The target is a DUF177 domain-containing protein from Lentisphaerota.

Target sequence: MIAFSVSALEKAPVKRSGTLPAEFLDLADDDQFSTAGEFEYDLTAQLVSGGVLVSGKISAPFASECGRCLAPVKFTLSVDDLHIFFELPENLEILEVDEDLRAELLLQLPMNPLCSPDCQGLCPECGCNLNNQNCSCCIENTAEKVSPWSALDSLKL

Starting binder: SPREAVMELRMIYRRVRQEPSREVFEEAKRRLERILRRYRGNKKIREMIQVVEREIHYLELQQ

None of these binders has been made or tested; all structures and effects on binding are computed.

What does Met48Trp + Val51Met do to the starting binder? Both original residues, on helix 3, rest against the target's Ala103 and Leu107, and Met48 also meets its Leu106.

Result: Predicted affinity falls sharply, and the design cannot be placed reliably. The larger side chains may crowd the target's helix, though neither is tested alone.

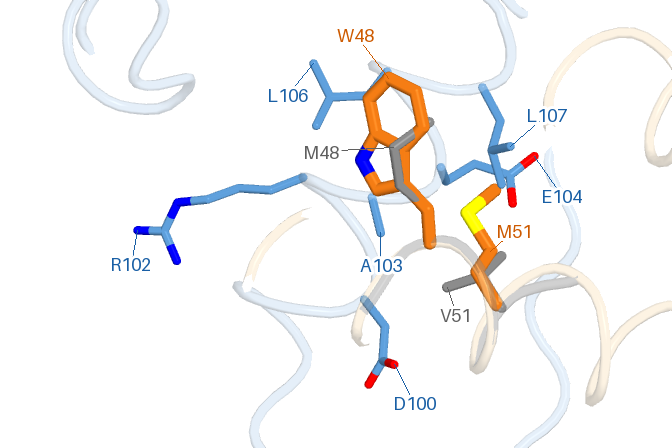
Met48Trp + Val51Met overlaid on the earlier pose near target Ala103, Leu106 and Leu107, with old side chains gray, new ones orange and target residues blue. Throughout, dashed lines are the polar contacts of just the one model drawn; the discussion ignores those that don't recur across predictions.

How about Leu59Lys, at a helix 3 position with no lasting target contact?

Result: Predicted affinity holds about level. The lysine finds no partner either, while binder contacts with target His83 and Glu87 lapse at little apparent cost. The starting binder remains the best design so far.

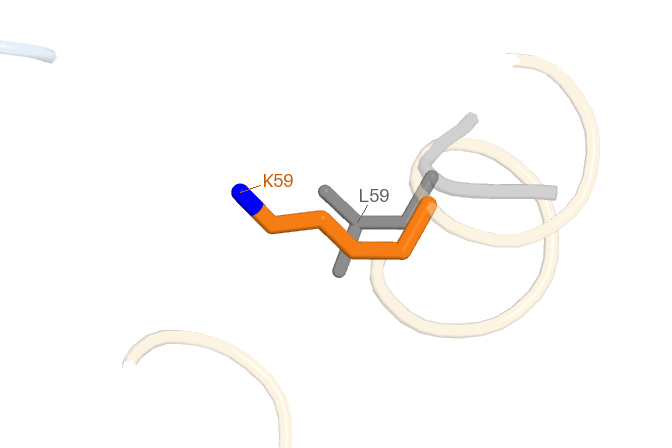
Leu59Lys, with no target residue near enough to draw.

What follows from Tyr13Asn + Met48Tyr? Tyr13, on helix 1, hydrogen-bonds to target Glu104 and lies against it and Leu107; Met48 covers target Ala103, Leu106 and Leu107.

Result: There is a large fall in predicted affinity. No dependable pose emerges, and this design cannot separate the two replacements.

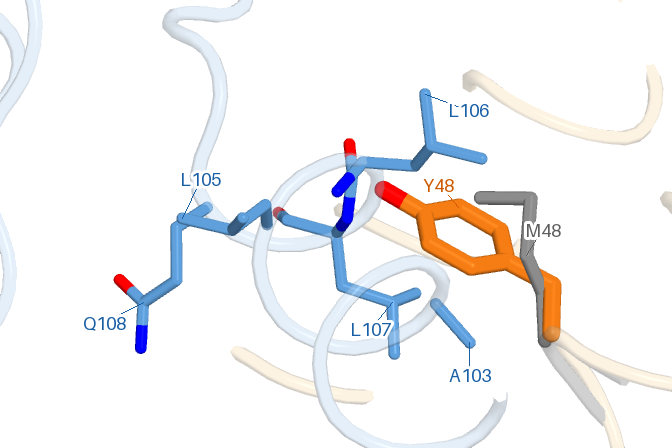
Met48Tyr overlaid on the earlier pose near target Ala103, Leu106 and Leu107.

What happens with Arg14Lys? This helix 1 arginine hydrogen-bonds to the backbone of target Leu107, Gln108 and Leu109 and leans on Met111.

Result: Predicted affinity falls. Lysine only grazes target Pro110 and Met111, and binder Lys44 loses its bond to the backbone of target Asp26. Charge alone seems insufficient: arginine's broad guanidinium group can bridge neighboring backbone oxygens more readily than lysine's amine.

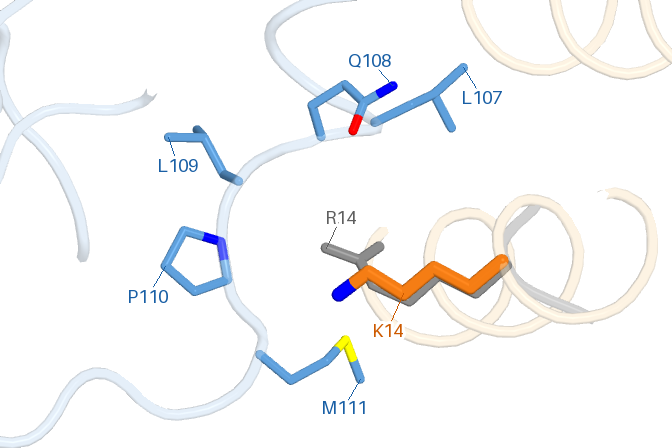
Arg14Lys beside target Leu107 through Met111.

What does Tyr13Asn do alone, replacing the ring that meets target Glu104 and Leu107?

Result: The fall in predicted affinity is steep. Asparagine still touches Leu107 but loses Glu104, and binder Arg14's backbone bonds disappear too. The ring probably both supplies contact and steadies its neighbor.

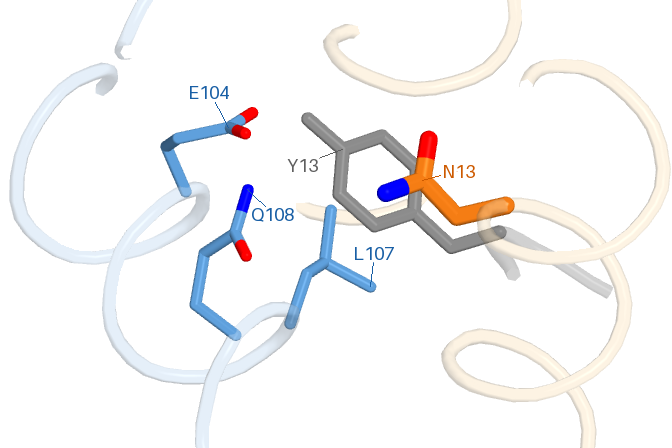
Tyr13Asn with target Glu104, Leu107 and Gln108.

How does Arg10Ile fare? On helix 1, Arg10 hydrogen-bonds to the backbone of target Leu106 and lies along Leu107 and Met111.

Result: Predicted affinity falls a long way, leaving the pose uncertain. Isoleucine offers a nonpolar surface, but presumably misses arginine's reach and hydrogen-bonding tip.

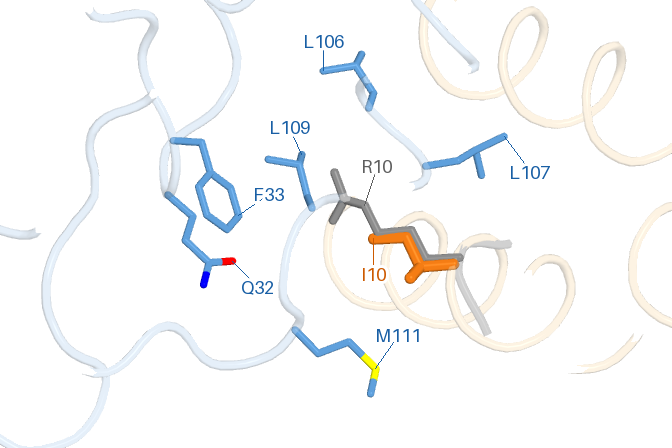
Arg10Ile near target Leu106, Leu107 and Met111.

What comes of Val52Ile, where a helix 3 valine touches target Leu107?

Result: Predicted affinity rises. Isoleucine meets the same leucine, and its extra carbon may fill the space more snugly. This becomes the best design so far, and Ile52 is carried forward.

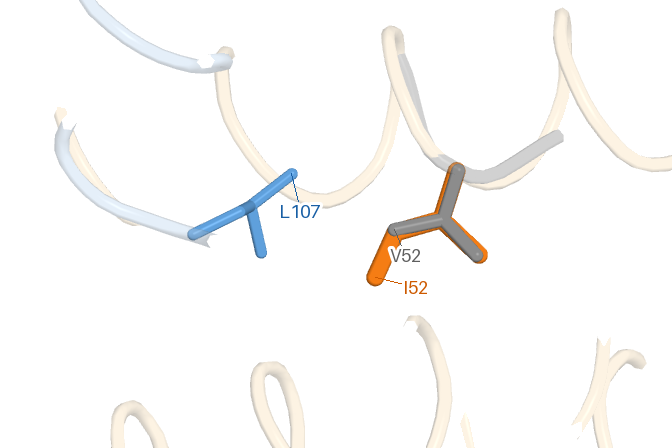
Val52Ile next to target Leu107.

What about Arg17Gln? In the best design so far, this helix 1 arginine only brushes target Asp81, Glu104 and Gln108.

Result: A large fall in predicted affinity follows. Glutamine makes only glancing contact with target His83. Such light contacts explain little, though attraction between arginine and the nearby acidic residues may matter.

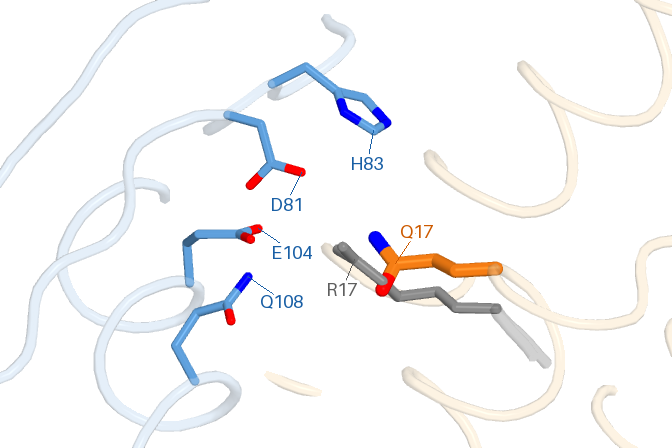
Arg17Gln with target Asp81, His83, Glu104 and Gln108.

What does Arg14Ile do at the position that bonds to the backbone of target Leu107 through Leu109 and touches Met111?

Result: Predicted affinity falls heavily. Isoleucine keeps no lasting target contact. Together with the lysine design, this suggests the site needs arginine's length and hydrogen-bonding geometry.

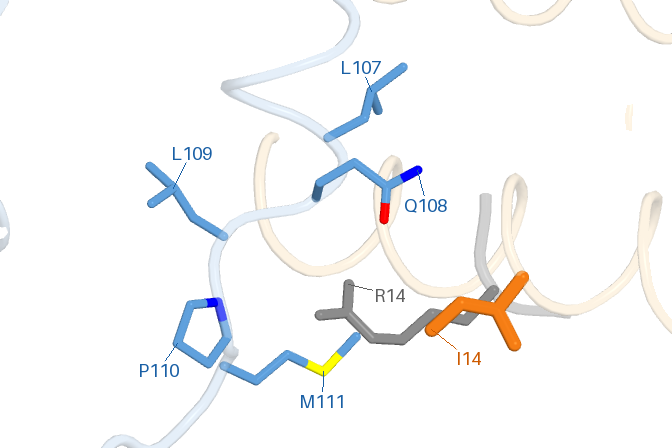
Arg14Ile beside target Leu107 through Met111.

How does Met11Leu + Met48Leu turn out? Met11, on helix 1, rests on target Met111, and Met48 on target Ala103, Leu106 and Leu107.

Result: Predicted affinity ends up far lower. Both leucines keep those partners, and binder Arg17 even gains hydrogen bonds to target His83 and the Asp81 backbone. The contacts do not account for the loss.

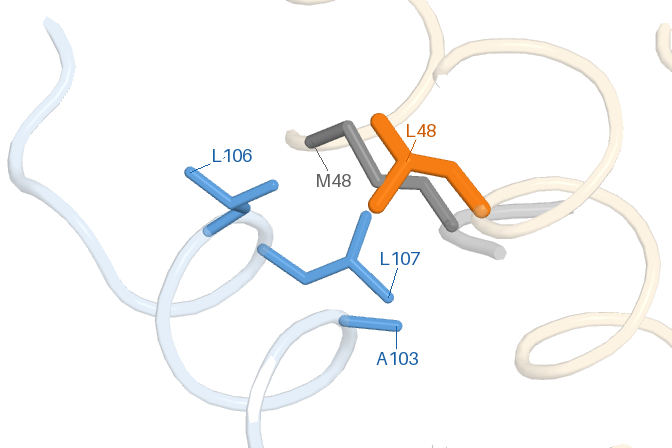
Met48Leu with target Ala103, Leu106 and Leu107.

What is the effect of Val51Glu, where valine sits against target Asp100, Ala103 and Leu107?

Result: Predicted affinity falls steeply, and no trustworthy pose is found. A negative charge is probably unwelcome on this nonpolar patch, especially beside Asp100.

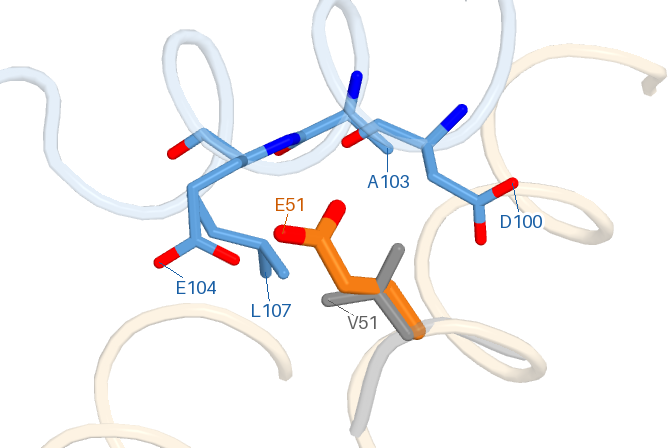
Val51Glu overlaid on the earlier pose near target Asp100, Ala103, Glu104 and Leu107.

And Met48Leu by itself, against target Ala103, Leu106 and Leu107?

Result: This single replacement brings a large fall in predicted affinity. The partners are unchanged, so contacts offer no explanation; perhaps flexible, unbranched methionine fits where branched leucine cannot settle. It could also account for the loss with Met11Leu + Met48Leu.

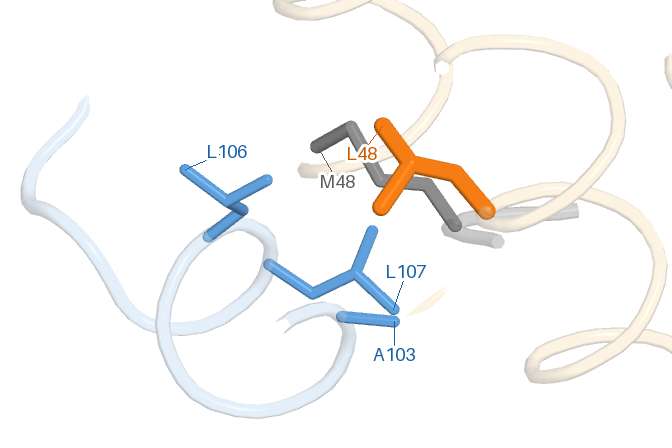
Met48Leu alone, facing target Ala103, Leu106 and Leu107.

Where does Met7Arg + Met48Leu lead? Met7, on helix 1, contacts target Met111, while Met48 spans target Ala103, Leu106 and Leu107.

Result: Predicted affinity again falls far below the best design so far. Arg7 merely skims target Gln32 and Met111, Leu48 loses Leu106, and binder Arg14 loses its bond to the Leu107 backbone. Since Met48Leu is costly alone, Met7Arg's share is unclear.

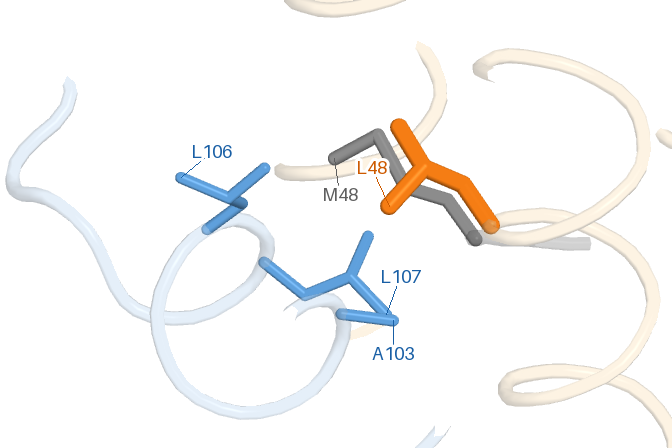
Met48Leu, one of the paired replacements, near target Ala103, Leu106 and Leu107.

What happens with Leu9Lys + Arg17Lys on helix 1? Leu9 has faint contact with target Leu107, as does Arg17 with target Asp81, Glu104 and Gln108.

Result: Predicted affinity falls greatly, and the binder sits differently. Lys9 bonds to the backbone of target Leu107 and Leu109 and touches Met111, while Lys17 meets target Trp149. These contacts seem a poor substitute for the earlier arrangement, but neither replacement can be singled out.

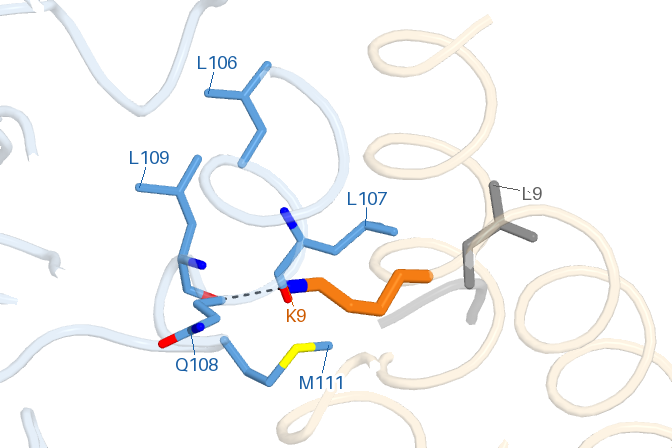
Leu9Lys near target Leu106 through Leu109 and Met111.

What does Glu55Phe + Gln62Asn do on helix 3? Glu55 just grazes target His83, and Gln62 has no persistent partner.

Result: Predicted affinity rises. Phe55 rests against His83, taking over a contact that binder Tyr58 gives up, and Asn62 hydrogen-bonds to the backbone of target Ser49. Binder Arg17 gains a bond to the target's Asp81 backbone. Ring-to-ring contact and the new bonds may both help, but the credit cannot be divided. Both replacements join Ile52 in the best design so far.

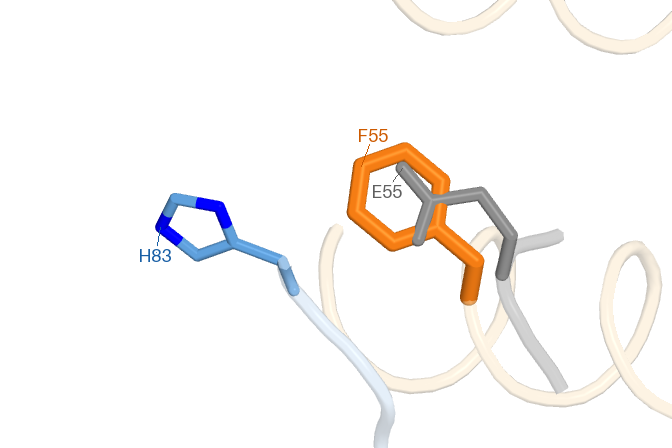
Glu55Phe next to target His83.

How does Val51Gly fare, removing the side chain that meets target Asp100, Ala103 and Leu107?

Result: Predicted affinity falls markedly as the pose shifts. Glycine scarcely reaches Ala103 and Leu107, and binder Arg14, Arg17 and Phe55 lose contacts with target Gln108, Asp81 and His83, respectively. Glycine likely leaves a gap and may loosen the helix.

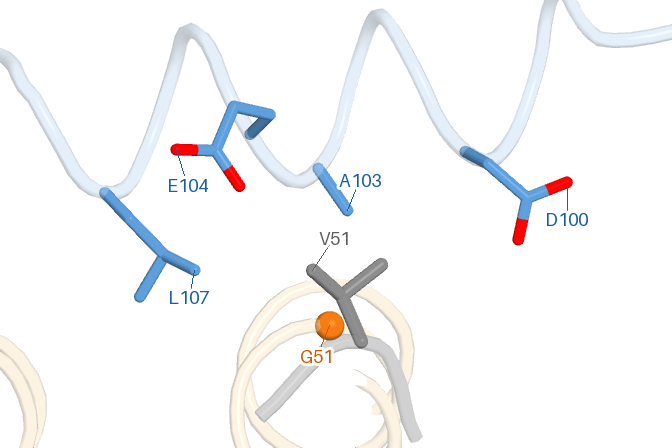
Val51Gly with target Asp100, Ala103, Glu104 and Leu107.

The best design overall carries Val52Ile + Glu55Phe + Gln62Asn. Its predicted affinity is far above the starting binder's, and its interface is modelled with confidence.

Final binder: SPREAVMELRMIYRRVRQEPSREVFEEAKRRLERILRRYRGNKKIREMIQVIERFIHYLELNQ

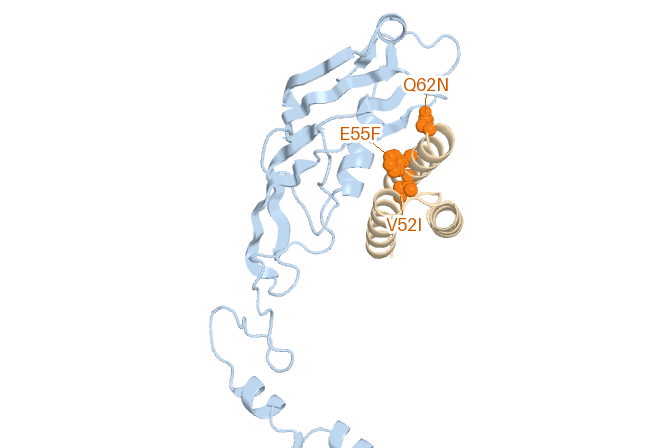
The final complex, with the target pale blue, the binder pale orange and the replaced side chains as orange spheres.

For this target, the predictions favor a close nonpolar fit around its Ala103, Leu106 and Leu107, supplied by binder Met48, Val51 and Ile52. On helix 1, they favor arginines at 10 and 14 to bond with the target backbone from Leu106 to Leu109, tyrosine at 13 against target Glu104, and arginine at 17 near target Asp81. Binder Phe55 against target His83 and Asn62 at target Ser49 are favored as a pair. Binder Met7 and Met11 cover target Met111, although neither was varied alone, and position 59 tolerates lysine.

The predictions argue against leucine at binder position 48, glutamate or glycine at 51, enlarging 48 and 51 together, and trading Arg10, Tyr13, Arg14 or Arg17 for the shorter side chains tried here. Even replacements that preserve charge or nonpolar character can lower predicted affinity, so shape and reach appear to matter as well.